Engineer: The target is a DUF938 domain-containing protein from Rhodobacterales: MERAPTSSHAARYSPDNSDSHADGRLVADVVARNGPPVIAALAPWLNGARGAALEIGSGTGQHAANFALAFPGLSWHASDPDPAHRRSADAWRVALRLPPCPARDVDASDSGWPDSVGDLAPLSCLLAMNVTHIAPPAVTEGIVAGAGRVLAPGGLLALYGPFSEPGRPLGDGNRTFDARLRADNPDWGLRDLAWIEELASTAGLARAAIVTMPADNRLILFRR

The starting minibinder has 63 residues: MEEIELFTDEEYDELMNDPDFKYVVKLYNSGKFKNKSDIRKVIKRVKDPRVKKFLQYMLEFMQ

Backbone model:
Amino acid sequence: MERAPTSSHAARYSPDNSDSHADGRLVADVVARNGPPVIAALAPWLNGARGAALEIGSGTGQHAANFALAFPGLSWHASDPDPAHRRSADAWRVALRLPPCPARDVDASDSGWPDSVGDLAPLSCLLAMNVTHIAPPAVTEGIVAGAGRVLAPGGLLALYGPFSEPGRPLGDGNRTFDARLRADNPDWGLRDLAWIEELASTAGLARAAIVTMPADNRLILFRR
Amino acid sequence: MEEIELFTDEEYDELMNDPDFKYVVKLYNSGKFKNKSDIRKVIKRVKDPRVKKFLQYMLEFMQ
Repeated sequence: MERAPTSSHAARYSPDNSDSHADGRLVADVVARNGPPVIAALAPWLNGARGAALEIGSGTGQHAANFALAFPGLSWHASDPDPAHRRSADAWRVALRLPPCPARDVDASDSGWPDSVGDLAPLSCLLAMNVTHIAPPAVTEGIVAGAGRVLAPGGLLALYGPFSEPGRPLGDGNRTFDARLRADNPDWGLRDLAWIEELASTAGLARAAIVTMPADNRLILFRR
Repeated sequence: MEEIELFTDEEYDELMNDPDFKYVVKLYNSGKFKNKSDIRKVIKRVKDPRVKKFLQYMLEFMQ
């Protein structure tokens, strides 16, 4: 309860769901369960893809390291504004015997973040998993606007999490979760897909697909 | 543009709680579930038809 969020997406809603290792790795049950379904959903879109991919808000870093194994044509870069998260992401790469790829210090609410990863651009993929609803709206704005600047033509923006969708009432689980998030921080909450699509259109991105995911989550895909 | 539904919400609930899927997650978390060869080995071991369907989908699209 006392882990009040910062003004960026460095604060994660579920810090008590992770365990620490002596090597600095953090492990979260959510990441362990979500990895295979997200890989399955992304595979048709990333089959044969080359170049760099960047994860916003990597948290424990489990996804970036495992996705580097699953999509070996892409160099997967973790990022997170929290230095403990960056240390964890680096430790995960060591544990999985991957080449070093230091996690980046990216705060997506900072309008300059795309410049800080200019050495990686143009990206084949920009991914954010479970970030938009546990952060102020500025983070979603920054992710989507930044995607328009950093993605290659045909590059993929992927957003995973719960969302509110026009004409589709939230299920009870997501309605309860949304209410809890807003009670914890009035700037948090499930983001509206119509709003995200407006942001994407302004950034030169078009919606490619919405993939249903476990626990009433979605993987929302946009292409440049 | 297109809505894609690999499993219904109920099918996902059953899949995600199956012991065969928990085995998949364990392998994922240890770096032993990453390519077609790993997936083929797991398909031979698991018994649950929903987990097999999930793995066959992955096998179709993975490198």

Where does it sit?

Analyst: Across a largely nonpolar helical surface around target Pro36, Ile39 and Ala40, and along a strand containing target Ile210 to Thr212. All structures and binding outcomes here are computed rather than measured. Each round makes replacements in the parent, the best binder so far.

Engineer: Would Glu3Gln, Leu6Ala and Met58Leu together loosen its grip?

Analyst: Yes, the predicted grip loosens sharply. In the parent, Glu3 forms a salt bridge with target Arg168, Met58 rests against target Ile39 and Ala40, and Leu6 has no lasting partner. The variant cannot be placed reliably, and no replacement can be singled out.

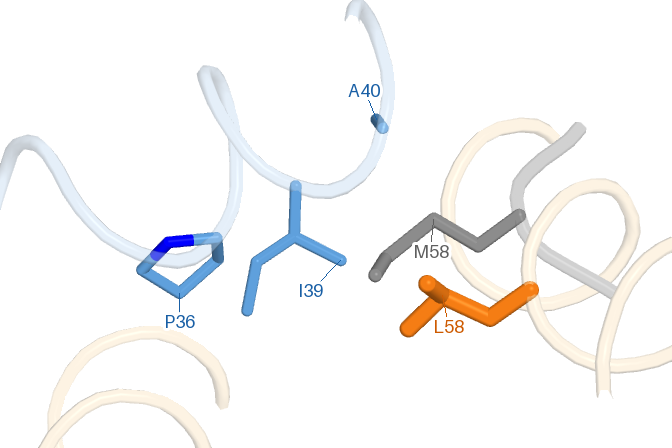
Met58Leu is overlaid near target Pro36, Ile39 and Ala40, with the old side chain gray, the new one orange and target residues blue. In every panel, a dashed line is a polar contact in that particular model; the text follows the consensus of the predictions, so the two can differ.

Engineer: Does a variant with Val24Phe, Met58Leu and Gln63Leu retain less affinity?

Analyst: Yes, far less is predicted, with no dependable pose. Val24 sits against target Pro36, where phenylalanine may be too bulky, while Gln63 only grazes the target. Met58Leu recurs, but again with other changes.

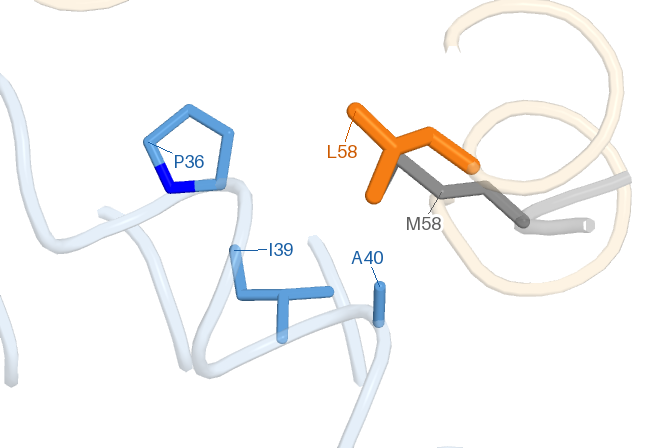
Met58Leu appears beside target Pro36, Ile39 and Ala40.

Engineer: What happens with Tyr28Glu, Gly31Arg and Phe54Ala?

Analyst: Predicted binding deteriorates greatly. Gly31 is peripheral, but Tyr28 and Phe54 both cover target Pro36, and Tyr28 hydrogen-bonds to target His63. Losing both rings plausibly strips away that packing, although no clear pose emerges to confirm it.

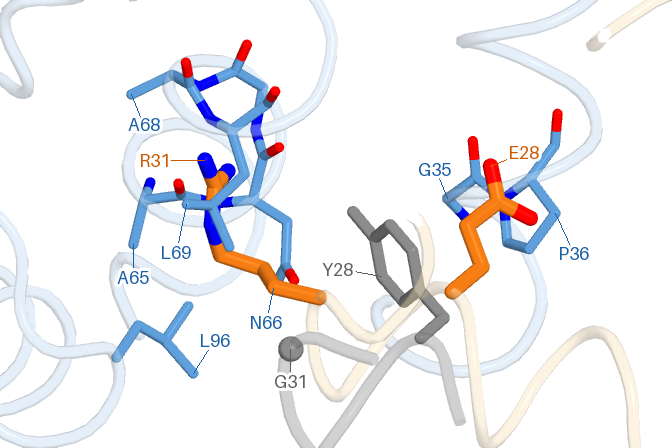
Tyr28Glu and Gly31Arg are overlaid near target Pro36, Asn66 and Leu69.

Engineer: Does Glu2Val alone make the binder less sticky?

Analyst: Yes, much less sticky in the prediction, and its placement becomes uncertain. Glu2 pairs backbone to backbone with target Ile210. Valine could make the same hydrogen bond, so the contacts don't explain this.

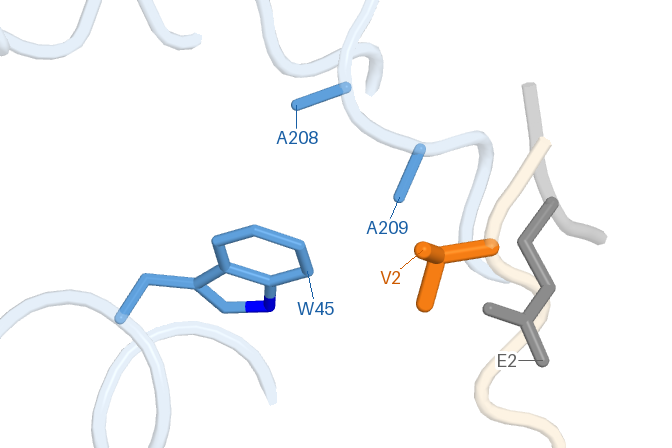
Glu2Val is overlaid near target Trp45, Ala208 and Ala209.

Engineer: Is the Phe33Asp variant stronger or weaker?

Analyst: It is predicted to be far weaker, without a settled pose. Phe33 leans on target Pro36 from a loop. A charged aspartate probably suits that nonpolar spot poorly, or unsettles the binder's loop.

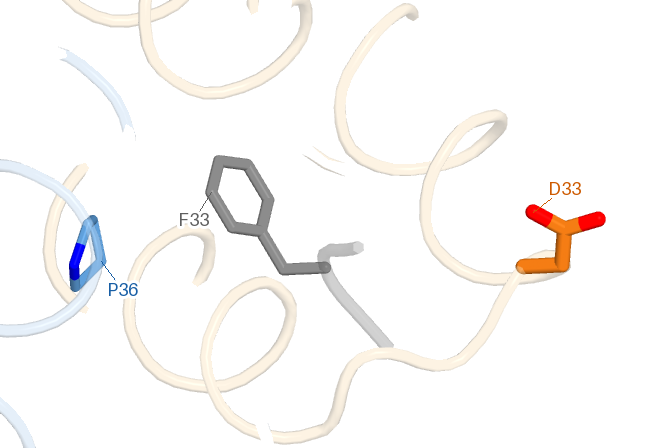
Phe33Asp is overlaid beside target Pro36.

Engineer: Would Asp9Asn lose grip?

Analyst: No, its predicted grip tightens greatly. Asp9, in the first helix, puts a negative charge near target Asp216. Asparagine is similar in size but neutral, and hydrogen-bonds to that aspartate, apparently trading repulsion for attraction. This variant becomes the parent.

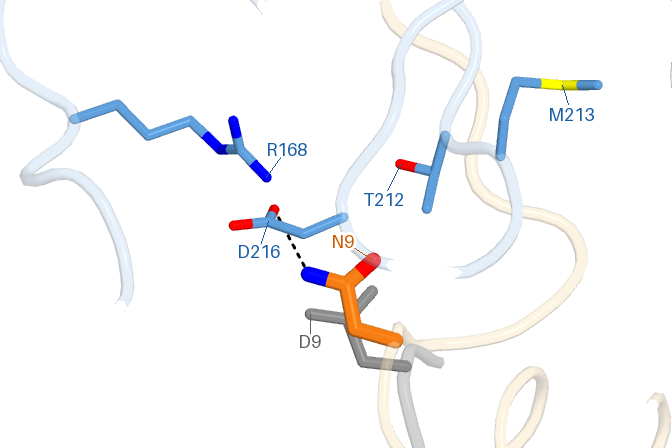
Asp9Asn appears with target Arg168, Thr212, Met213 and Asp216.

Engineer: Does adding Glu2Leu, Met16Glu and Tyr28Lys leave less affinity?

Analyst: Yes, much less computed affinity, and the binder sits differently. Met16 leaves target Arg33, Pro37 and Pro214, and its replacement forms a salt bridge with target Arg87. Leu2 and Lys28 reach target Arg97 and Pro100, respectively. Charging two packing positions probably spoils the original fit.

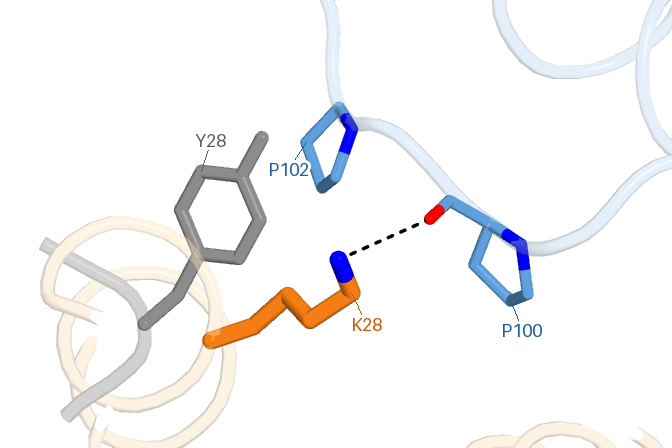
Tyr28Lys appears near target Pro100 and Pro102, with the parent overlaid.

Engineer: What happens with Glu2Ile, Glu5Asp and Val25Met?

Analyst: Binding is expected to deteriorate badly. Asp5 gains hydrogen bonds to target Thr212, but binder positions 2 and 4 lose their backbone pairing with the target strand. Met25 keeps target Arg33 and loses target Ala32. The lost pairing likely outweighs the gains.

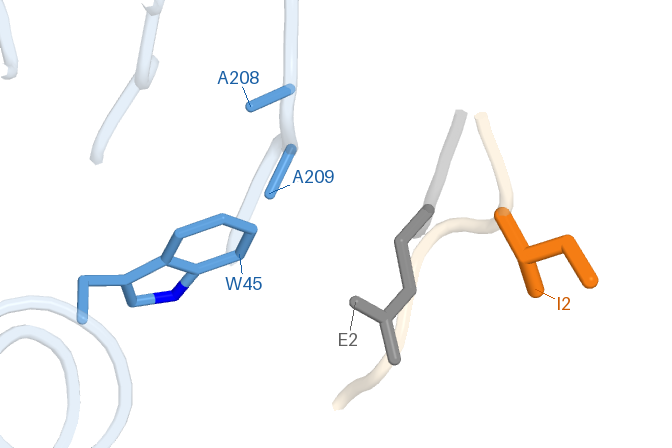
Glu2Ile appears near target Trp45, Ala208 and Ala209.

Engineer: Is the binder less sticky with Ile4His, Tyr28Leu and Gln63His?

Analyst: Yes, far less, as modelled, with no trustworthy pose. Ile4 nestles against target Val211, which polar histidine may suit less well. Leucine cannot reproduce Tyr28's hydrogen bond to target His63, while Gln63 has little contact to lose. Their separate effects are unknown.

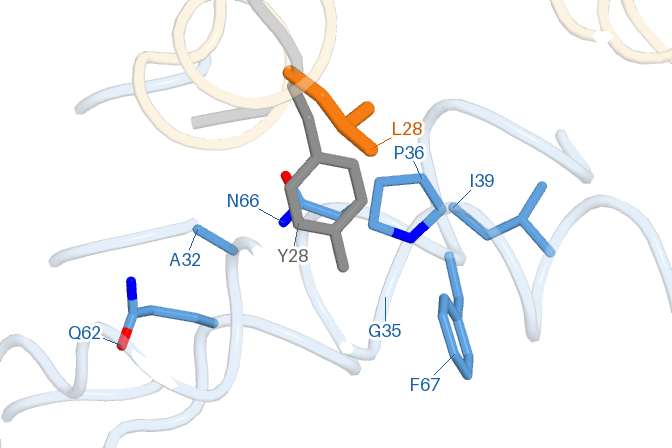
Tyr28Leu appears among target Pro36, Ile39, Asn66 and Phe67.

Engineer: Do Asn29Ser, Glu60Lys and Phe61Tyr make a stronger binder or a weaker one?

Analyst: A stronger one, by prediction, and all three enter the parent. Tyr61, in the fourth helix, preserves the ring's packing against target Ala43 and Pro44, and adds a backbone hydrogen bond with target Asn47. Position 60 has no steady partner before or after. Ser29 gives up a hydrogen bond to target Gln62, and Asn9 loses its bond to target Asp216, so the credit remains unassigned.

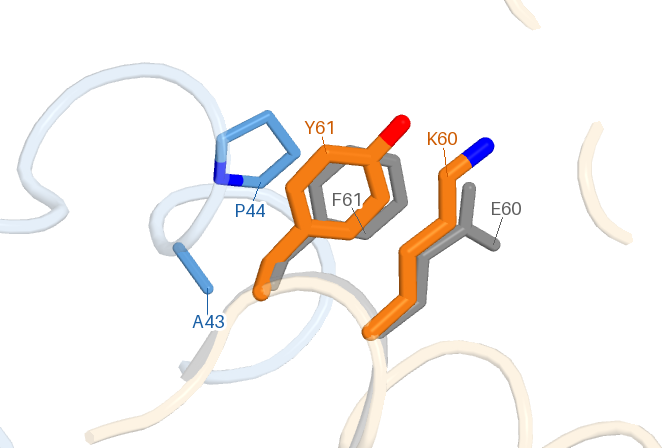
Phe61Tyr and Glu60Lys appear with target Ala43 and Pro44.

Engineer: Would Gln63Asn loosen the grip?

Analyst: No, the predicted grip stays about the same, and the parent stands. Either amide merely brushes the loop around target Asn47 from the binder's tip.

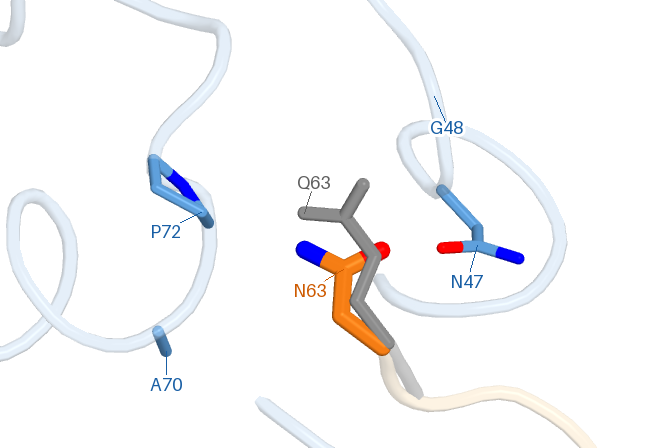
Gln63Asn appears near target Asn47, Gly48, Ala70 and Pro72.

Engineer: Does Phe54Arg retain less affinity?

Analyst: Yes, predicted affinity falls steeply, and no reliable pose remains. Phe54 lies over target Pro36, Pro37 and Ala40. Their side chains offer arginine no compensating charge, which probably explains the loss.

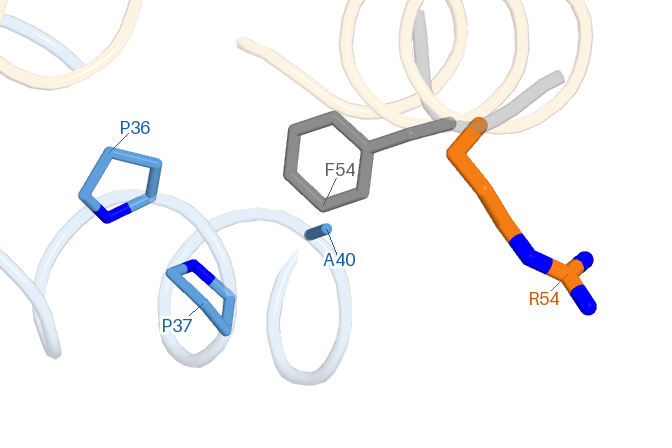
Phe54Arg is overlaid beside target Pro36, Pro37 and Ala40.

Engineer: What happens with Leu6Ile?

Analyst: Predicted binding stays roughly level. Leu6 has no consistent contact, while isoleucine reaches target Ala41 from the opening loop. That seems to add little, and the parent keeps leucine.

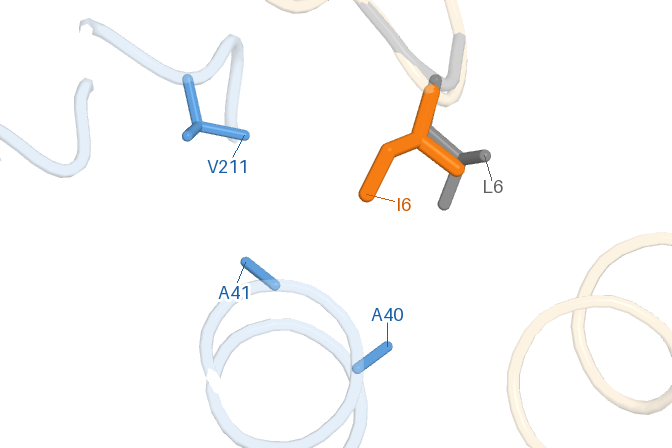
Leu6Ile appears near target Ala40, Ala41 and Val211.

Engineer: Do Phe7His, Ser29Ala and Phe54Tyr make it less sticky?

Analyst: Yes, much less in the model. Positions 7 and 29 remain marginal contacts. Tyr54 keeps the ring's packing and hydrogen-bonds to the backbone of target Pro36, but Met16 loses target Pro37 and Met62 loses target Ile39. The hydroxyl may disturb the surrounding fit, though it is not tested alone.

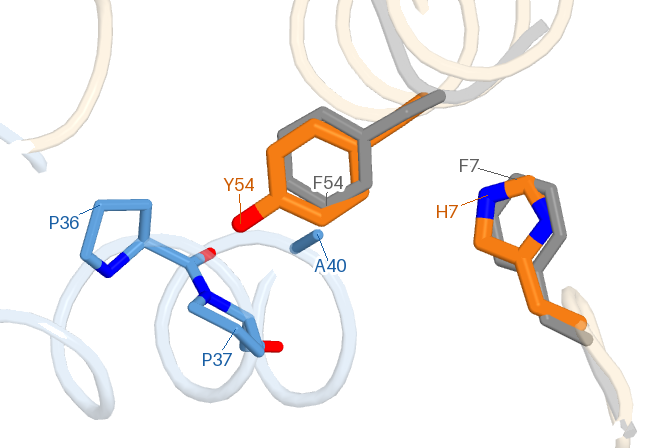
Phe54Tyr and Phe7His appear with target Pro36, Pro37 and Ala40.

Engineer: Stronger or weaker with Met1Asn, Ile4Asn and Tyr61Ile?

Analyst: Far weaker, by prediction. Position 1 stays peripheral, but Asn4 loses the target strand, Glu2 unpairs from target Ile210, and Glu3 loses its salt bridge, which in this parent is with target Arg218. Ile61 trades target Pro44 for target Ala40. The detached opening segment is a plausible cause.

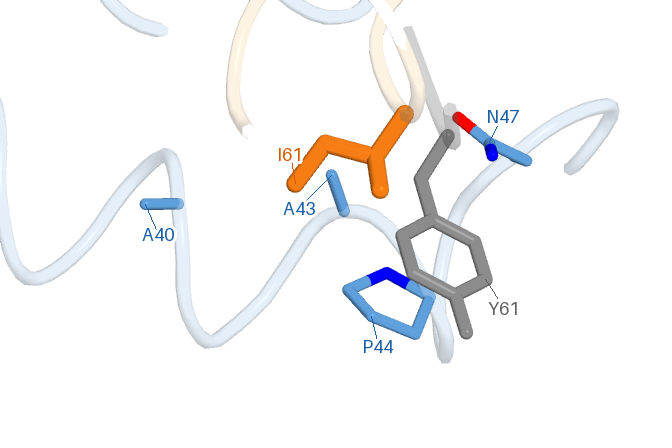
Tyr61Ile appears with target Ala40, Ala43, Pro44 and Asn47.

Engineer: Would Ile4Met, Asn9Tyr and Met16Tyr cost it grip?

Analyst: Yes, the modelled grip loosens greatly. Yet Met4 preserves the strand pairing, Tyr9 hydrogen-bonds to target Arg168 and Arg218, and Tyr16 bonds to target Asn34 while losing target Pro37. These mostly richer contacts don't account for the drop.

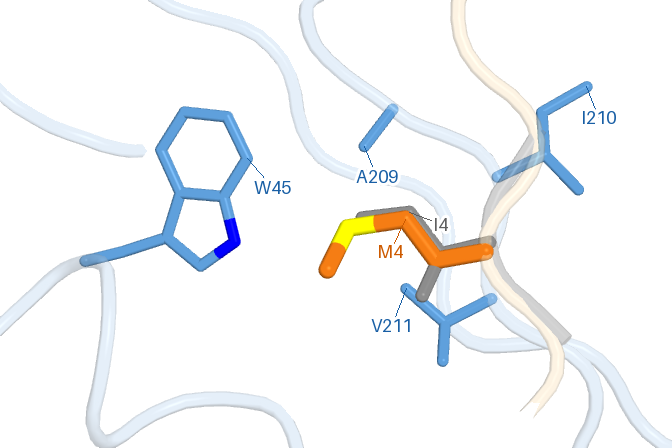
Ile4Met appears with target Trp45, Ala209, Ile210 and Val211.

Engineer: Which design comes out best?

Analyst: The one carrying Asp9Asn, Asn29Ser, Glu60Lys and Phe61Tyr, with a confidently modelled interface and far better predicted binding than the start: MEEIELFTNEEYDELMNDPDFKYVVKLYSSGKFKNKSDIRKVIKRVKDPRVKKFLQYMLKYMQ

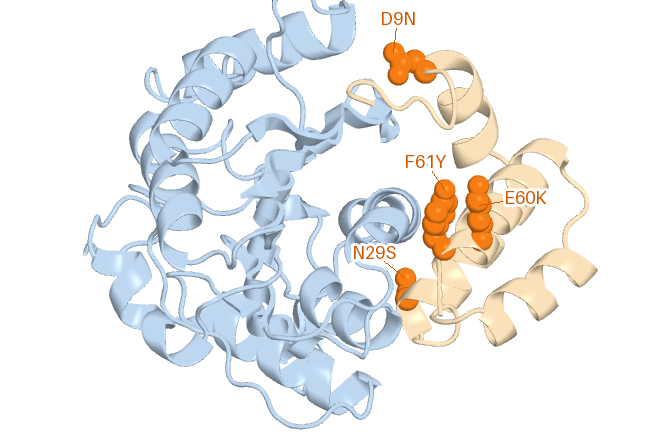
The final complex shows the target in pale blue and the binder in pale orange, with changed side chains as orange spheres.

Engineer: What does this target want from a binder?

Analyst: The predictions favor nonpolar cover over the target's helical surface: rings at binder positions 28, 54 and 61, supported by Met16, Val24 and Met58. They also favor Glu2 and Ile4 pairing their backbones with the target strand, with a nonpolar side chain at position 4.

Near target Asp216, they prefer neutral asparagine to aspartate at binder position 9. Since the best design lacks that hydrogen bond, removing the repulsion may matter more than making the bond. Binder positions 6 and 63 tolerate the conservative replacements tried.

They disfavor valine at binder position 2, aspartate for Phe33 and arginine for Phe54, each tested alone. The case for keeping Ile4, Met16, Val24, Tyr28 and Met58 is less certain, resting on combined replacements. New hydrogen bonds do not appear to repay lost packing or strand pairing.